# Side-chain swaps in a minibinder against HU

The target is the bacterial DNA-binding protein HU.

Target sequence: MANKAALIERVAEKTGLTKKDATVAVDAVFETIQDALVDGEKVQLIGFGNFEVRERAARKGRNPQTGEEIEIPASKVPAFKPGKSLKDAVK

Starting binder: SMKKEIKNGRKRAKYLYDESEEIYKKKKVSDSTRKYLEELMDQSIEDEKDLKSLEKRSGEEARKEAKSLIASIKVHLIIIFVLRKKYS

All structures and effects described here come from computational prediction, and none from measurement.

## The target's Ile46 and Glu41

The first candidate makes two swaps in the binder's second helix, L40V and Q43F, and is predicted to bind far more weakly than the start. Binder Leu40 and Gln43 both lie against Ile46, in a target loop; with one shortened and the other made aromatic, the binder has no reliable placement. The start remains the template, the best design so far, on which each candidate is built and against which it is judged.

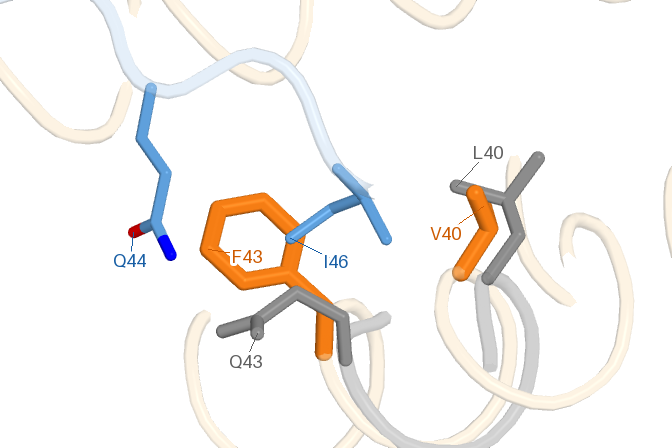
L40V and Q43F beside target Gln44 and Ile46, with old side chains gray, new ones orange and target residues blue. Dashes in these pictures mark polar contacts in a single prediction; the text goes by what most predictions agree on, which may be fewer bonds.

With K7R in the first helix and H76N in the third, predicted affinity falls steeply. Binder Lys7 has no steady partner on HU, whereas His76 rests on target Ile46 and hydrogen-bonds to its backbone. That makes H76N the likelier reason why no convincing complex forms.

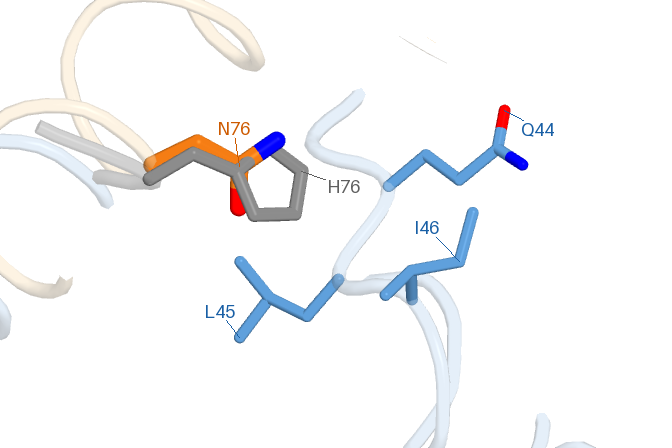
H76N near target Gln44, Leu45 and Ile46.

H76N alone is also predicted to bind far worse, so this swap is enough to unsettle the complex. Asparagine can form hydrogen bonds, but it is shorter than histidine and has no ring. It probably cannot both reach the backbone of target Ile46 and cover its side chain.

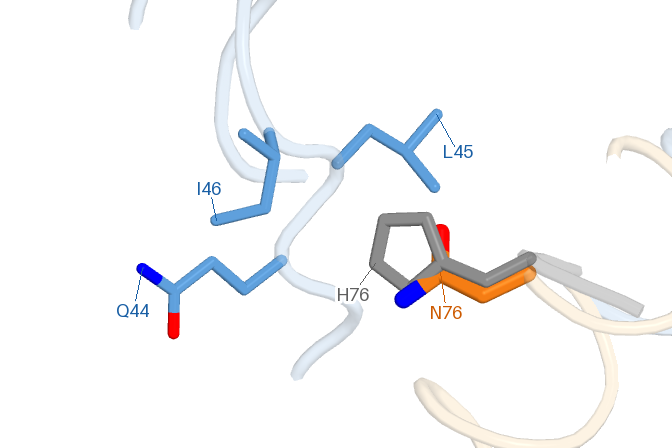
The lone H76N swap, with target Gln44, Leu45 and Ile46.

Pairing Q43F with K67R, in the third helix, leaves predicted affinity about level. Binder Phe43 touches target Gln44 as well as Ile46, and Arg67 lies against target Glu41 as the lysine did. Binder Lys64 also gains a backbone hydrogen bond to target Gly40, and His76 reaches target Leu45. Extra contacts need not mean a better design, and neither swap is kept.

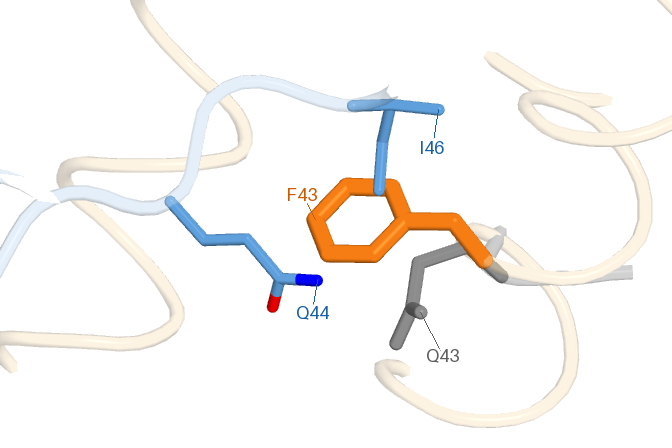
Q43F alongside target Gln44 and Ile46.

When Q43F is combined with H76N, the candidate is predicted to bind much more weakly. Both original residues meet target Ile46, and without them the binder's position is uncertain. Phenylalanine evidently cannot make up for the missing histidine.

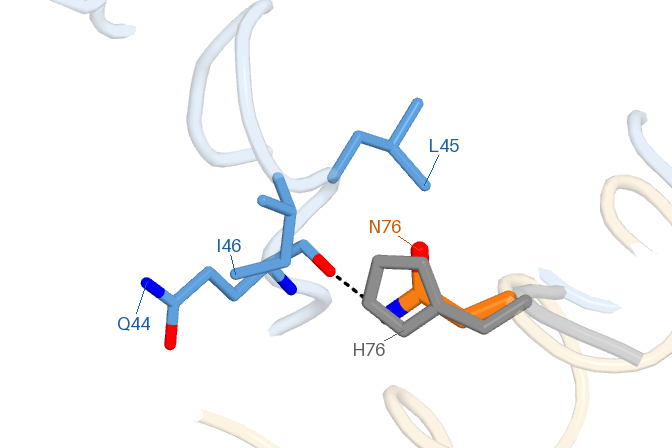
H76N facing target Gln44, Leu45 and Ile46.

K67R by itself makes no appreciable difference to predicted binding. Lysine and arginine are both long and positively charged, and either rests against target Glu41, which may explain the tie. The template is unchanged.

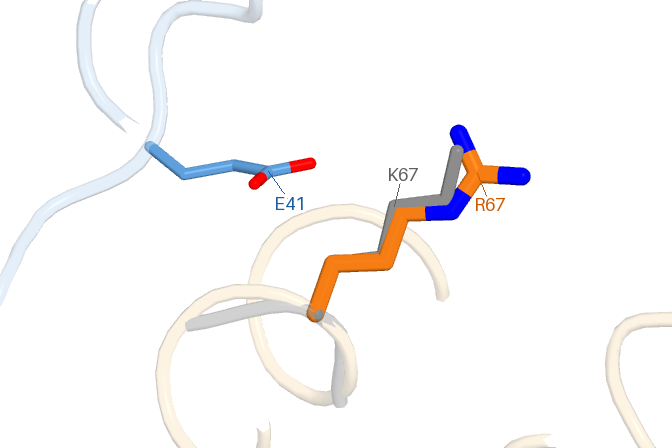
K67R next to target Glu41.

Predicted affinity falls with K67N and K86H, both in the third helix. Binder Asn67 keeps contact with target Glu41 and hydrogen-bonds to it, while His86 trades the lysine's contact with target Thr15 for a hydrogen bond to the backbone of target Lys14. Lost positive charge or lost packing may outweigh these bonds, but the two swaps cannot be separated.

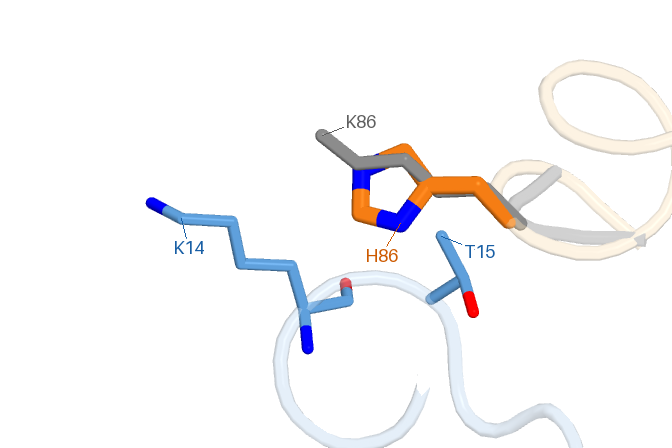
K86H with target Lys14 and Thr15.

On its own, Q43F is predicted to bind about as well as the template and is set aside. The ring lies on target Ile46 as glutamine did, and binder His76 picks up target Leu45. This tolerance suggests that the first candidate suffered from L40V or from the combination.

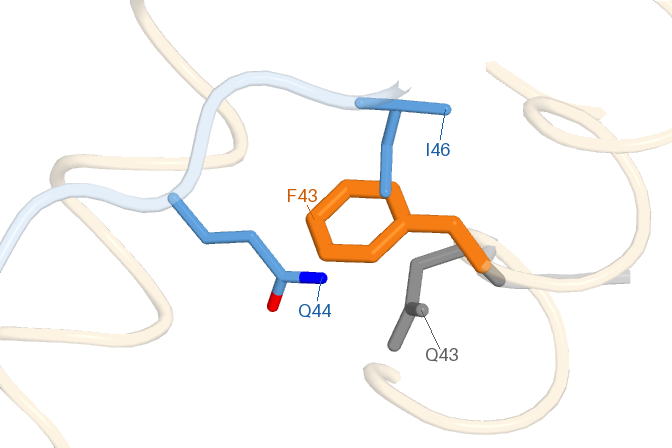
The lone Q43F swap near target Gln44 and Ile46.

## The hydrophobic patch and the binder's second helix

The candidate carrying V75I and H76N is predicted to bind far worse. In the template, Val75 sits against target Thr32 and Leu45, while His76 holds target Ile46. No dependable arrangement emerges after the swaps, and since H76N does that alone, little can be learned about the isoleucine.

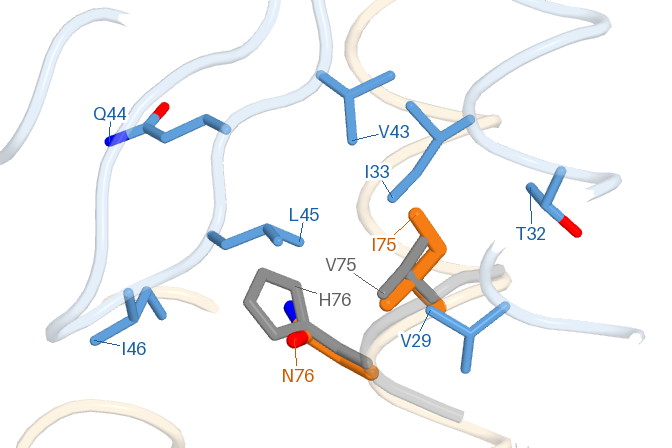
V75I and H76N among target Val29, Thr32, Ile33, Val43, Gln44, Leu45 and Ile46.

R34K, in the second helix, leaves predicted affinity essentially where it was. Neither side chain makes lasting contact with HU and the charge is preserved, so the interface probably sees no difference. The template keeps Arg34.

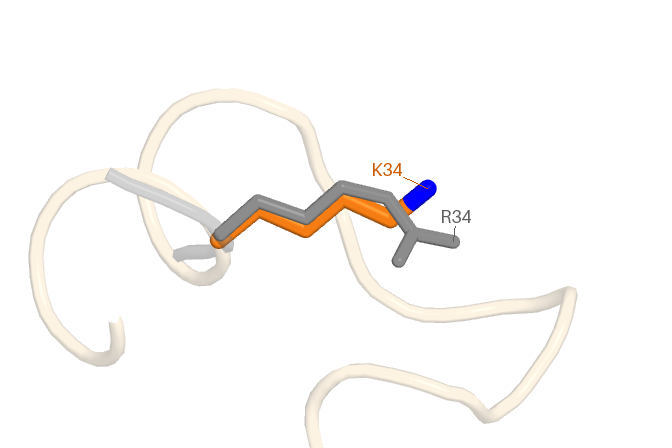
R34K, with no target residue near enough to draw.

Further along that helix, Y36L is predicted to bind more weakly. Binder Leu36 still touches target Ile46, as Tyr36 did, so the contacts alone do not explain the loss. Perhaps the broad aromatic ring covers this hydrophobic residue better.

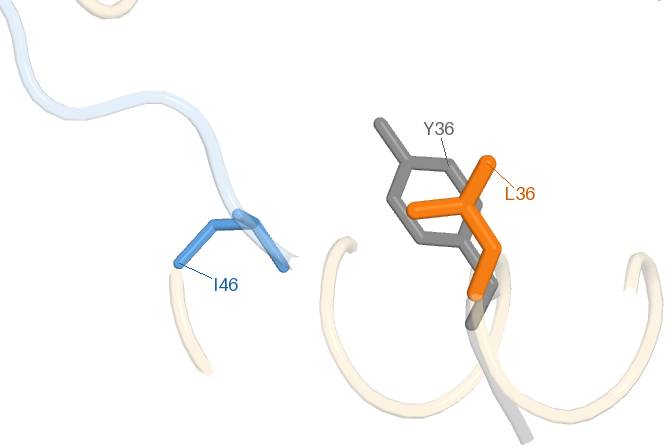
Y36L beside target Ile46.

Swapping in V75I and K85A together lowers predicted affinity. Binder Ile75 retains target Thr32 and Leu45 and adds Val29 and Ile33, while Ala85 still meets target Leu17. The larger isoleucine may crowd the patch, or alanine may cover Leu17 less well than lysine's long carbon chain.

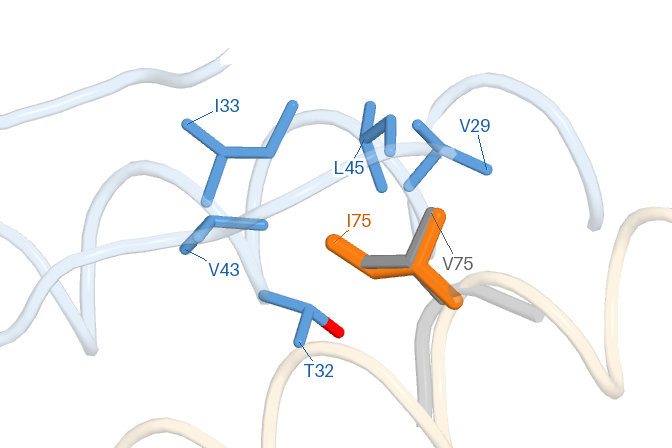
V75I amid target Val29, Thr32, Ile33, Val43 and Leu45.

L40V with the third-helix swap F81M gives no real change in predicted binding. Binder Val40 keeps leucine's contact with target Ile46, His76 gains target Leu45, and neither Phe81 nor Met81 steadily touches HU. Valine is therefore tolerated at position 40 in this setting, though the start is still the template.

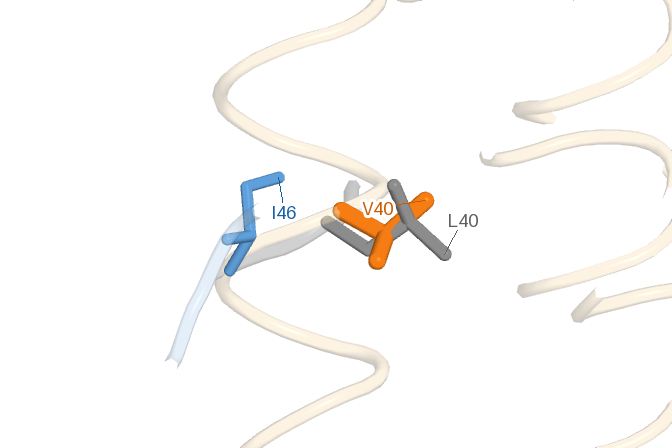
L40V next to target Ile46.

## The third helix along the target's Glu41 loop

With K64L and K67R, both in the third helix, predicted affinity rises. Binder Lys64 had no steady contact, but Leu64 settles against target Glu41, which Arg67 also touches. Because K67R alone was neutral, the leucine is the likely source of the gain, possibly with help from the arginine. Glutamate has a short hydrocarbon stem beneath its charged tip, and leucine may pack against that. Both swaps enter the template.

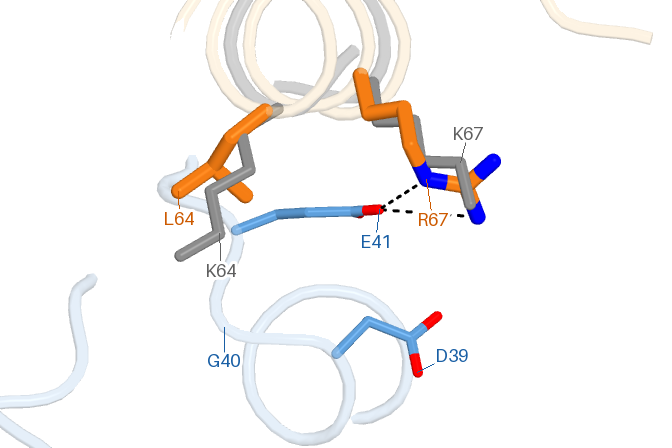
K64L and K67R by target Asp39, Gly40 and Glu41.

Adding I73M, in the same helix, gives a candidate predicted to bind more tightly. Neither Ile73 nor Met73 of the binder has a steady contact with HU, although binder Leu40 regains the contact with target Ile46 seen at the start. The effect appears indirect: flexible methionine may adjust how the binder's helices sit together. Met73 is carried forward.

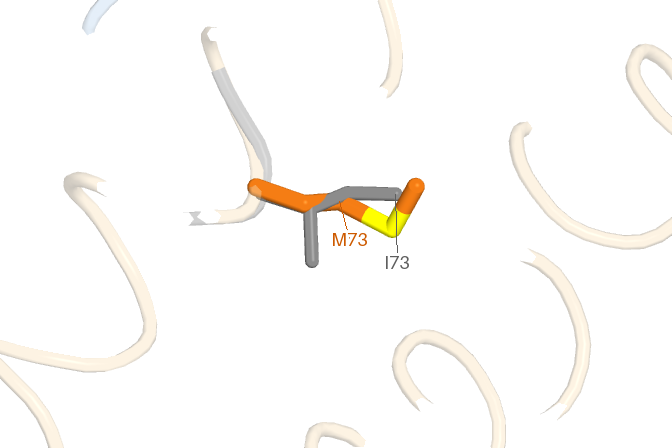
I73M, with no target residue within drawing range.

Next come L40V and the reversal L64K, and predicted affinity falls sharply. Binder Val40 still touches target Ile46, but Lys64 leaves target Glu41, and the template's salt bridge between Arg67 and that glutamate disappears. New contacts from binder His76 to target Leu45 and the Gln44 backbone do not compensate. Leu64 may help hold the charge pair in place, although L40V could share the blame.

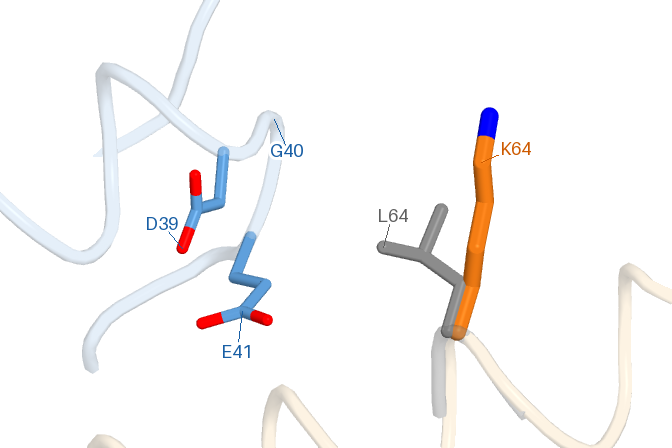
L64K near target Asp39, Gly40 and Glu41.

## The target helix around Ala25, Ala28 and Val29

A candidate with S68Q and I78L, both in the third helix, is predicted to bind far more weakly. Binder Ser68 hydrogen-bonds to the backbone of target Lys42, and Ile78 fits against target Ala25, Ala28 and Val29; after the swaps, the binder cannot be placed with confidence. Glutamine may be too long for so close an approach, or leucine's different branching may fit the helix poorly.

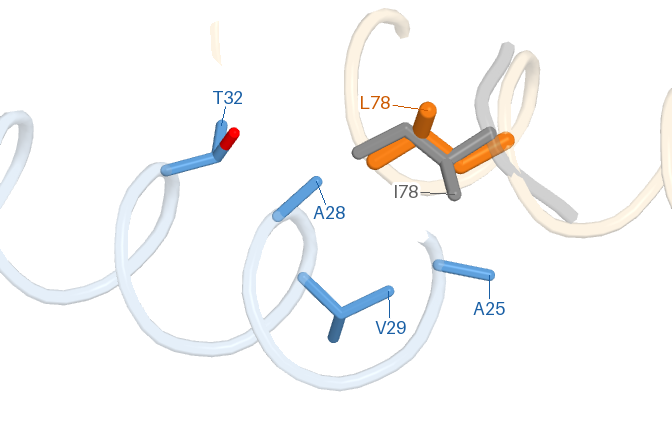
I78L against target Ala25, Ala28, Val29 and Thr32.

R67E with I78V brings a large fall in predicted affinity, again without a trustworthy complex. Binder Glu67 puts a negative charge where arginine paired with target Glu41, so repulsion is plausible. Valine also offers less carbon to the target helix than Ile78 did. Neither swap is tested alone, and neither is kept.

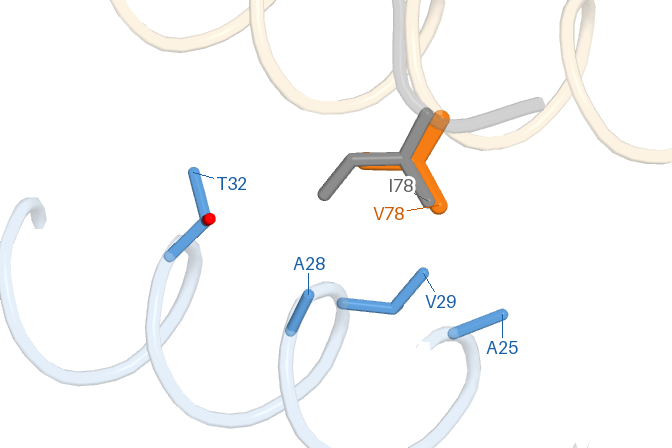
I78V with target Ala25, Ala28, Val29 and Thr32.

## The whole interface

The best design carries K64L, K67R and I73M. It is predicted to bind far more tightly than the start, and its interface is modelled with confidence.

Final binder: SMKKEIKNGRKRAKYLYDESEEIYKKKKVSDSTRKYLEELMDQSIEDEKDLKSLEKRSGEEARLEARSLIASMKVHLIIIFVLRKKYS

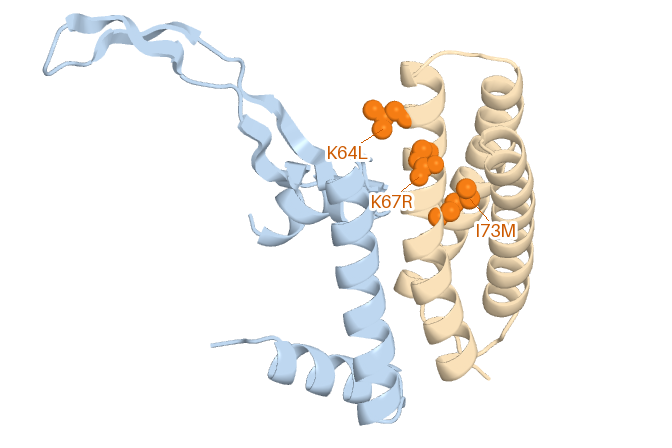
The final complex, with HU pale blue, the binder pale orange and the side chains changed by K64L, K67R and I73M as orange spheres.

The predictions favor a binder that surrounds target Ile46 with Tyr36, Glu39, Leu40, Gln43 and His76. Histidine at 76 has the clearest support, tyrosine does better than leucine at 36, and position 43 also accepts phenylalanine. Binder Ser68, Ser72 and His76 hydrogen-bond to the target backbone at Lys42, Gln44 and Ile46, a close approach that probably suits the small serines.

At target Glu41, the favored pairing is hydrophobic Leu64 with positive Arg67, while binder Met73 seems to help indirectly. Binder Val75, Ile78 and Val82 supply nonpolar packing against the target's helices, and the long Lys85 and Lys86 reach target Leu17 and Thr15, though none of these five is tested singly.

Above all, the predictions argue against asparagine at binder position 76. On the weaker evidence of paired swaps, they also discourage giving up Leu64, removing or reversing the charge at 67, enlarging 68 or 75, reshaping Ile78, and replacing the lysines at 85 and 86.